A lone tyrosine sits among lysines and arginines on the helical surface of this target, a transporter or possibly one domain of it. The binder facing it was an antibody Fv.

Target sequence: MTEQNTNPLHGVTLEQILNTLVQHYEWSGLAERIDIRCFKSDPSIKSSLTFLRKTPWAREKVEKLYVKLMRTKRPL

Starting Fv: VH: QITLKESGPTLVKPTQTLTLTCTFSGFSLSTIGIEISWIRQPPGKALEWLALISWDDDKVNNPSLKSRLTVTKDTSKNQVVLTMTNMDPVDTATYYCARATDIIDFAYWGQGTLVTVSS VL: DIQMTQSPSSLSTSVGDRVTITCRASQGISDFFAWYQQKPGKAPKLLIYEASTLQSGVASRFSGSGSGTDFTFTISSLQPEDVATYFCQQDLRLPLTFGQGTKLEIK

The two are predicted to dock like this:
């Protein structure tokens, strides 16, 4: 039996996670789900990555939202 | 006031195909983050998740039943439809449709419909 | 598939007592976890999501805790209307899976 890593974060960078979330939710939808300023005020991938890399609690929220989104995007 | 209701036959014969319709109100399936799932419960047993369809048109079937299940939606009619082929007496259960979002688990359920599979 | 194992399978206790139900996941699920209440002939009712977040409109005597593999549901003071079956659920991975349930009765 082939063991498969089903962790959706495996091999995925924070930048890839954020790009995926912005594609699906847009900045406004992302801000509605995760209440942080860098998603509301003049948002960008670069500024958001800088903040998230320094802020573990916010990164965890972003990663959790990605995990929930992506569970339907992977083959079973 | 969000509501869901299951409709369809309550008695089917073995080998027949079951078609259930979930009709809902108070929300649109096109709203970002919404998922509708079909979940069943055999009498006296645990809940079993069957399938989902999402706002962005992802469809996922439980692998244990994958080839038997088809889920579709009609957003204009506020409906989700489950089709389950080759019914067997072990498929006798109450069938629910339920709504979840990307934040909250299944907060809204239909009342359920008991489907009995018998000759 | 992630298996959810509840304990105990049934419980009989008195009004006003503290009730504790546990649920264990077969692999780590962080806090992708919910508790439901189900009364005979009715659909399940969501009580707690994200392991510890109380759903809107749910009484404050209900609480949940845990992360990873071990989760606990507590009723601080049992009321007559709390007679029901309680189920846990993981929502980290598909297929979504539920515990077998804990049937709660009053002595």
């Amino acid at each position: 039996m082939t063991e498969q890593n089903t962790n959706p974060l495996h091999g995925v960078t924070l930048e890839q996670i954020l790009n995926t979330l912005v594609q699906h939710y847009e900045w406004s939808g992302l801000a509605e789900r995760i209440d942080i300023r860098c998603f509301k005020s003049d948002p960008s991938i670069k500024s958001s990555l800088t903040f998230l890399r320094k802020t573990p609690w916010a990164r965890e929220k972003v990663e959790k939202l990605y995990v929930k989104l992506m569970r339907t995007k992977r083959p079973l | 006031q969000i509501t869901l209701k299951e409709s369809g036959p309550t008695l089917v014969k073995p080998t027949q195909t079951l078609t259930l319709t979930c009709t809902f109100s108070g929300f649109s399936l096109s709203t970002i983050g919404i998922e509708i799932s079909w979940i069943r419960q055999p009498p006296g047993k645990a809940l079993e998740w069957l399938a989902l369809i999402s706002w962005d048109d992802d469809k996922v079937n439980n692998p244990s039943l994958k080839s038997r299940l088809t889920v579709t939606k009609d957003t204009s009619k506020n409906q989700v439809v489950l089709t389950m082929t080759n019914m067997d007496p072990v498929d006798t259960a109450t069938y629910y449709c339920a709504r979840a979002t990307d934040i909250i688990d299944f907060a809204y359920w239909g009342q359920g419909t008991l489907v009995t599979v018998s000759s | 598939d992630i298996q959810m194992t509840q304990s105990p399978s049934s419980l009989s206790t008195s009004v006003g007592d503290r009730v504790t139900i546990t649920c264990r996941a077969s692999q780590g699920i962080s806090d992708f976890f919910a508790w439901y209440q189900q009364k005979p002939g009715k659909a399940p009712k969501l009580l707690i999501y994200e392991a510890s977040t109380l759903q809107s409109g749910v009484a404050s005597r209900f609480s949940g805790s845990g992360s990873g593999t071990d989760f606990t549901f507590t009723i601080s003071s049992l009321q007559p209307e709390d007679v029901a079956t309680y189920f846990c659920q993981q929502d980290l991975r598909l297929p979504l899976t539920f515990g077998q349930g804990t049937k709660l009765e009053i002595k």

Every structure and binding effect described here was computed, and none was measured. Binder residues carry H: or L: for the heavy or light chain, and target residues have no prefix. Numbering runs sequentially along each chain, not by an antibody scheme. Each mutant was built on, and compared with, the best design so far: the incumbent.

## Mutant 1: H:A100→S

Swapping H:A100→S in CDR-H3 was predicted to be tolerated. Serine added a hydroxyl, but neither it nor the alanine kept up any contact with the target. The starting design remained the incumbent.

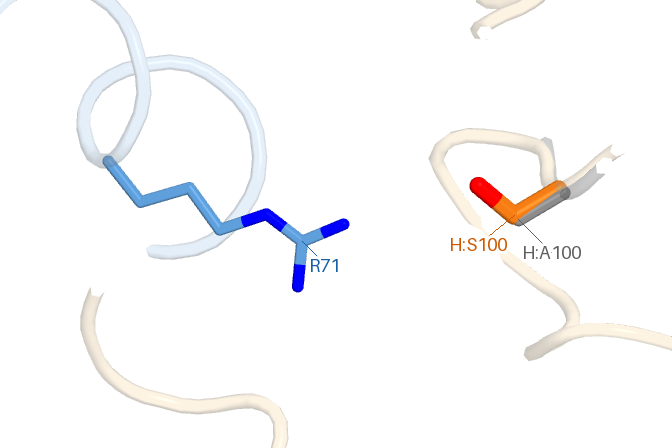
H:A100→S with target R71; close-ups show the old side chain in gray, the new one in orange and target residues in blue. In every panel, a dashed line is a polar contact in that particular model; the text follows the consensus of the predictions, so the two can differ.

## Mutant 2: H:D102→P

H:D102→P, further along CDR-H3, brought a large predicted loss and was discarded. The aspartate had formed a salt bridge with R33 and a hydrogen bond with Y25, while resting against both and L65. Proline still reached L65 and met K68 through packing and a backbone hydrogen bond. Those contacts apparently could not replace a carboxylate able to engage both arginine and tyrosine.

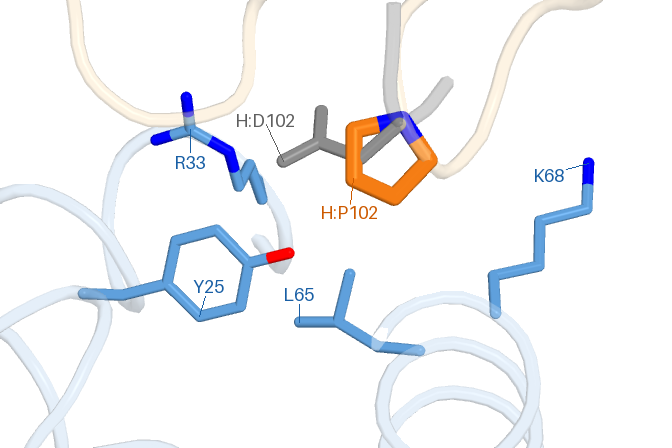
H:D102→P with target Y25, R33, L65 and K68.

## Mutant 3: H:G33→T

The CDR-H1 swap H:G33→T came out behind in the prediction and was dropped. Glycine had only grazed R33, whereas threonine lay against Y25 and R33. Elsewhere, H:W55 reached H24, but H:D58 stopped packing against T72. A branched side chain may have nudged the loops out of a better arrangement.

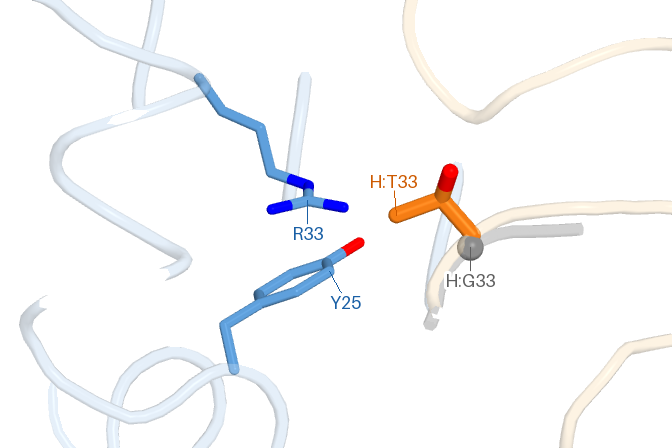
H:G33→T beside target Y25 and R33.

## Mutant 4: H:D105→A

H:D105→A in CDR-H3 left predicted binding about level, so the incumbent stayed. Alanine gave up the aspartate's salt bridge to K68, while L:D91 gained one to R71. The new pairing may have offset the lost one.

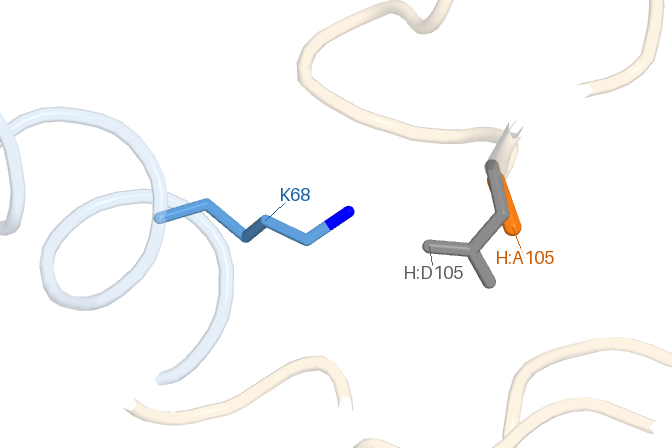
H:D105→A with target K68.

## Mutant 5: H:D56→W, H:V60→H and L:D91→E

Together, H:D56→W and H:V60→H in CDR-H2 and L:D91→E in CDR-L3 were predicted to diminish binding, and none was kept. Tryptophan traded a salt bridge with K73 for packing against H24. Histidine stayed against T72 and hydrogen-bonded to its backbone, but lacked valine's contact with L76. Glutamate preserved the K68 salt bridge and the backbone hydrogen bond to R71.

L:L96 also settled against R71, while H:D58 lost its hold on T72. Disruption around T72 and K73 was a plausible cause, though no single swap could be blamed.

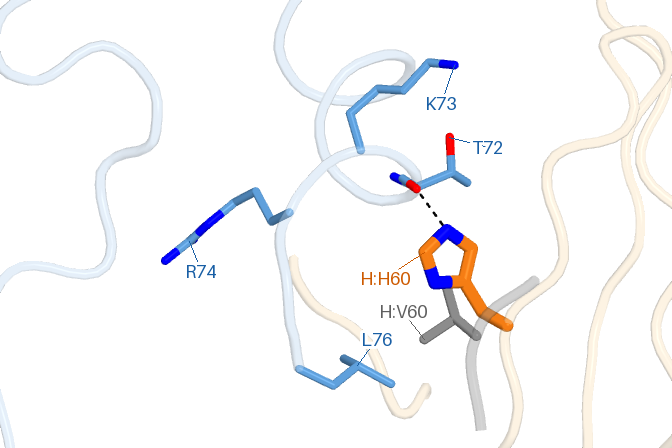
H:V60→H with target T72, K73, R74 and L76.

## Mutant 6: H:D102→F

With H:D102→F, the Fv was far less likely to bind, by the model, and the swap was rejected. No reliable bound structure emerged, so there were no new contacts to read. Phenylalanine can supply neither the salt bridge to R33 nor the hydrogen bond to Y25, and its bulk may have added to the trouble.

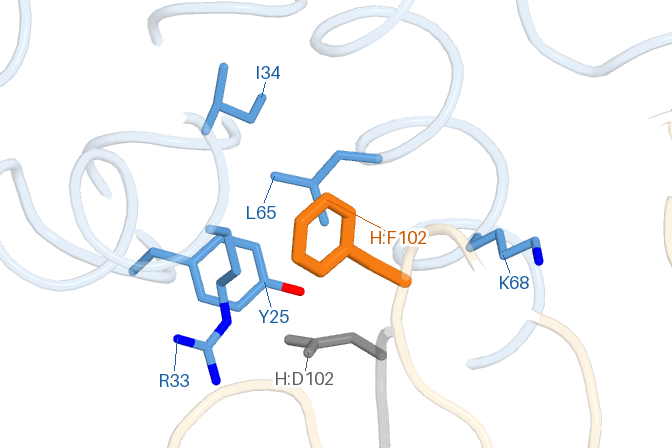
H:D102→F with target Y25, R33, I34, L65 and K68.

## Mutant 7: L:R93→G

The prediction hardly moved for L:R93→G in CDR-L3, which was not adopted. Arginine had leaned on and hydrogen-bonded to T6, in a target loop, and glycine did neither. H:V60, H:P63 and L:L94 also parted from L76. These contacts outside the helices seemed to contribute little.

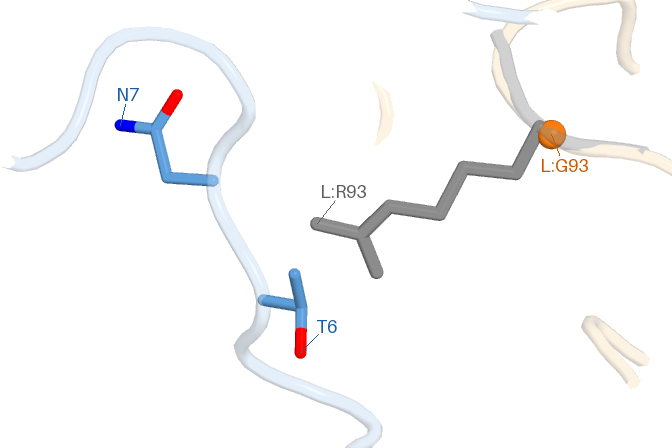
L:R93→G beside target T6 and N7.

## Mutant 8: H:T101→V

H:T101→V in CDR-H3 was predicted to boost binding and became the incumbent. Threonine had only brushed K68, and valine made no lasting target contact. However, H:D102 gained a backbone hydrogen bond to K68, and L:D91 now packed against that lysine. Replacing a hydroxyl with a methyl preserves the branched shape, and may have helped the loop position its neighbors.

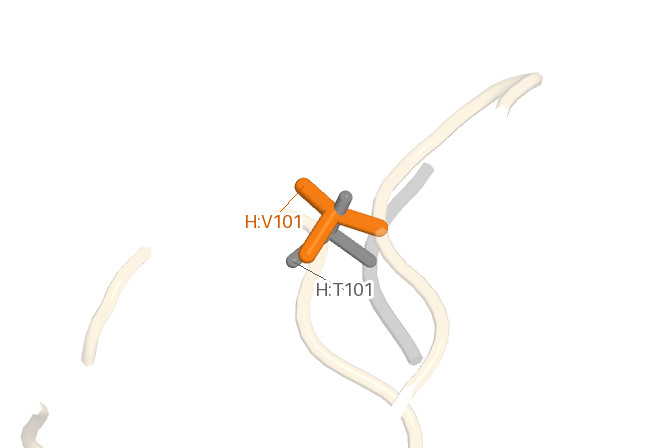
H:T101→V, with no target residue close enough to be drawn.

## Mutant 9: H:D56→E

H:D56→E in CDR-H2 gave a predicted gain and was carried forward alongside H:V101. Glutamate kept the aspartate's salt bridge to K73 and added packing and a hydrogen bond with H24, although H:V60 slipped off T72. The extra methylene probably let the acid reach the histidine without abandoning the lysine, which the earlier tryptophan had not managed.

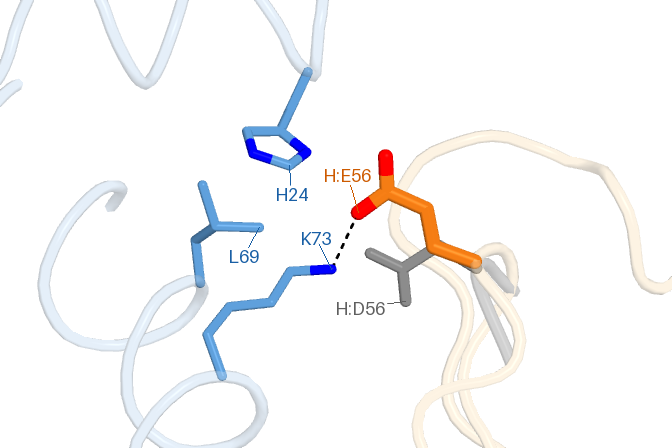
H:D56→E with target H24, L69 and K73.

## Mutant 10: H:D58→L, H:D102→Y and L:S30→R

Combining H:D58→L in CDR-H2, H:D102→Y in CDR-H3 and L:S30→R in CDR-L1 was predicted to be severely damaging, and the incumbent stood. The model could not place this Fv with any certainty. Beforehand, H:D58 had paired with K73 and H:D102 with R33, while L:S30 had no stable partner.

Removing acids and adding an arginine likely suited this positive surface poorly. Earlier mutants made the loss of H:D102 the leading suspect, but the swaps were not separated.

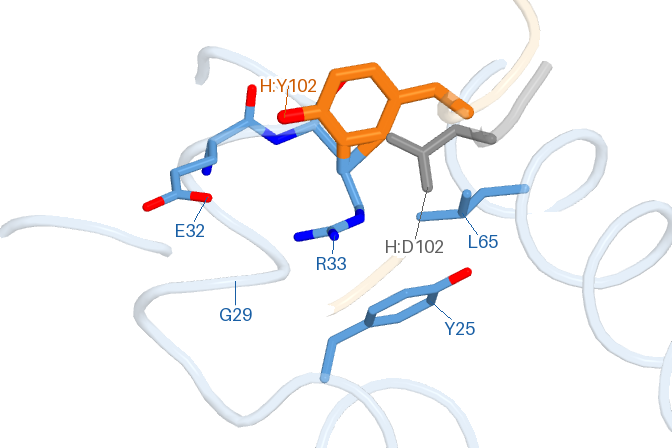
H:D102→Y with target Y25, G29, E32, R33 and L65.

## Mutant 11: H:A100→S, H:D105→S and L:R93→Q

The CDR3 swaps H:A100→S, H:D105→S and L:R93→Q came out ahead in the prediction, and all three entered the incumbent. None of the new residues held on to the target. Of the old ones, H:A100 had no regular contact, H:D105 by now only skimmed K68, and L:R93 had hydrogen-bonded to the backbone of T6.

Elsewhere, H:V60 returned to T72 as L:L94 left it, and L:D91 gained a salt bridge to R71. That bridge had also appeared in mutant 4 without a net benefit, so the contacts did not fully explain the result. The credit belonged to the combination.

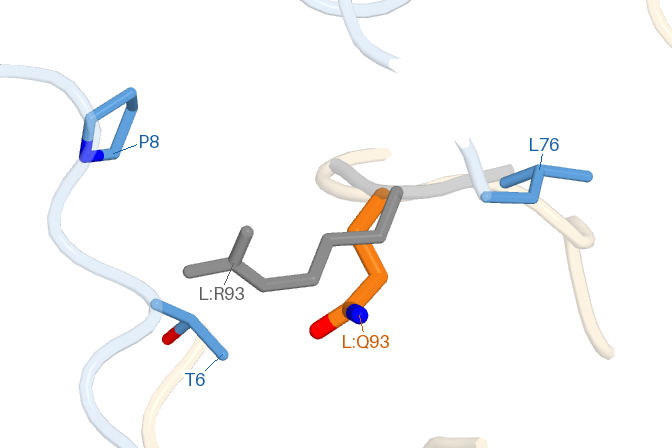
L:R93→Q with target T6, P8 and L76.

## Mutant 12: H:N61→Q

H:N61→Q in CDR-H2 was predicted to be neutral and was left behind. Both amides made only glancing contact with L76, so the added length found no new partner.

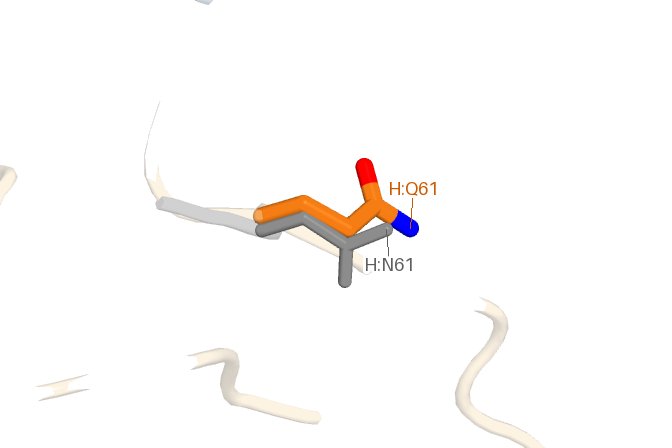
H:N61→Q, with no target residue near enough to show.

## Mutant 13: L:Q93→D

By the model, L:Q93→D was about as likely to bind as the incumbent, which kept its glutamine. Neither residue engaged the target consistently, though L:L94 regained T72. Even facing a basic site, an acid without a partner seemed to offer little.

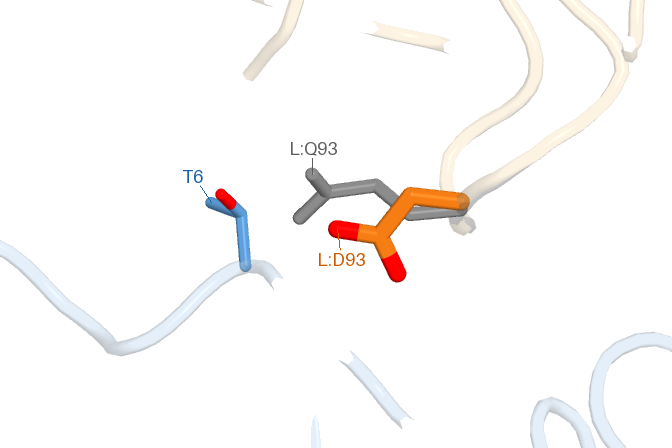
L:Q93→D with target T6.

## Mutant 14: H:E35→L, L:F32→I and L:L94→S

H:E35→L in CDR-H1, L:F32→I in CDR-L1 and L:L94→S in CDR-L3 produced a large predicted loss and were discarded. At H:35, packing against T72 replaced a salt bridge to R71. The phenylalanine ring had lain across K64, V67 and K68, whereas isoleucine scarcely reached the latter two. Serine exchanged leucine's packing against R71 for a hydrogen bond to its backbone.

H:W55 picked up Y25 and L:L96 met R71, but H:D58 lost its hydrogen bond to T72, and H:V60 and H:P63 left L76. Losing a charge pair along with nonpolar cover probably mattered, though each swap's share was unknown.

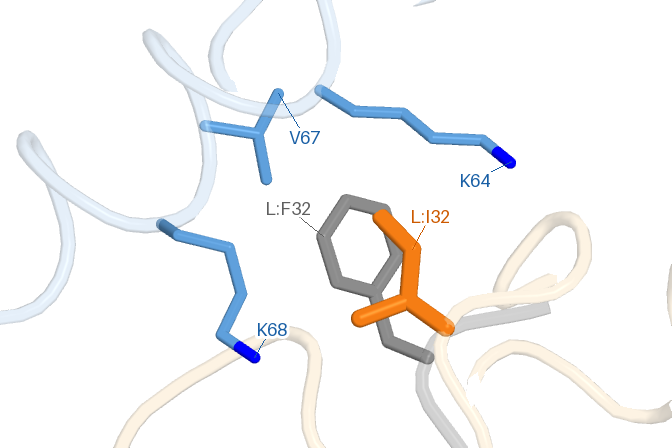
L:F32→I beside target K64, V67 and K68.

## Mutant 15: L:D31→N

L:D31→N in CDR-L1 was predicted to be tolerated, without displacing the incumbent. Aspartate had formed a salt bridge with K64 but also sat near the negatively charged E60. Neutral asparagine hydrogen-bonded to K64 instead, so weaker attraction and relieved repulsion may have canceled out.

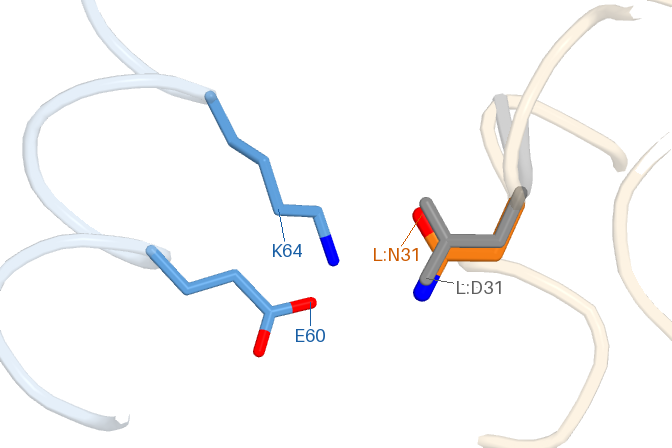
L:D31→N with target E60 and K64.

## Mutant 16: L:Q27→N

L:Q27→N, also in CDR-L1, made no clear difference to predicted binding and was not retained. Glutamine had only just reached T6, so the shorter asparagine had little to lose by falling out of contact.

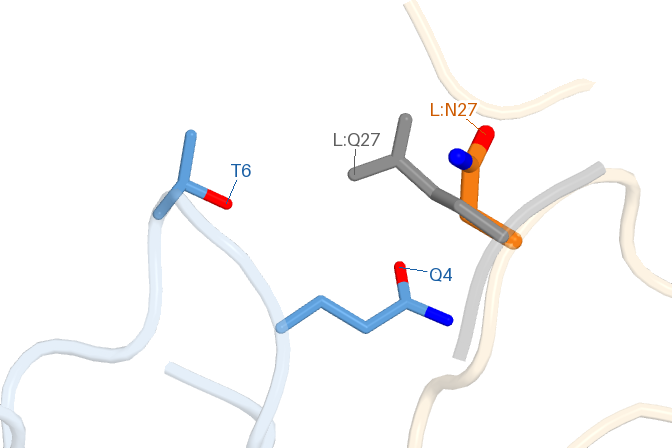
L:Q27→N with target Q4 and T6.

## The resulting design

The best design overall was mutant 11: VH: QITLKESGPTLVKPTQTLTLTCTFSGFSLSTIGIEISWIRQPPGKALEWLALISWEDDKVNNPSLKSRLTVTKDTSKNQVVLTMTNMDPVDTATYYCARSVDIISFAYWGQGTLVTVSS VL: DIQMTQSPSSLSTSVGDRVTITCRASQGISDFFAWYQQKPGKAPKLLIYEASTLQSGVASRFSGSGSGTDFTFTISSLQPEDVATYFCQQDLQLPLTFGQGTKLEIK

It carried H:D56→E, H:A100→S, H:T101→V, H:D105→S and L:R93→Q. It came out far ahead of the starting Fv in the prediction, with a confidently modeled interface.

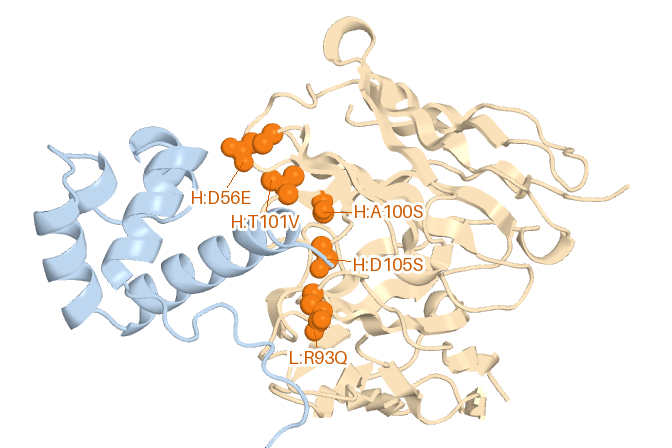
The final complex, with the target in pale blue, the binder in pale orange and side chains that differ from the start as orange spheres.

## What this target wants

The predictions favored acids placed directly against the target's basic residues. The clearest case was aspartate at H:102, which joined R33 and Y25 while its backbone bonded to K68. At H:56, the longer glutamate was preferred, spanning K73 and H24. The modeled network also included H:D58 at T72 and K73, H:E35 at R71, L:D91 at K68 and R71, and L:E50 at K64, although none of these was swapped alone.

The favored design backed those charges with nonpolar packing: an aromatic ring at L:32 over K64, V67 and K68, leucine at L:94 against R71, and H:L52 and H:V60 against T72. Valine was preferred to threonine at H:101, seemingly for its effect on neighbors. There was more freedom at H:61, H:100, H:105, L:27, L:31 and L:93.

The predictions argued against proline or aromatic residues at H:102, threonine in place of H:G33, and combinations that stripped acidic partners from R71 or K73 while disturbing the packing around them.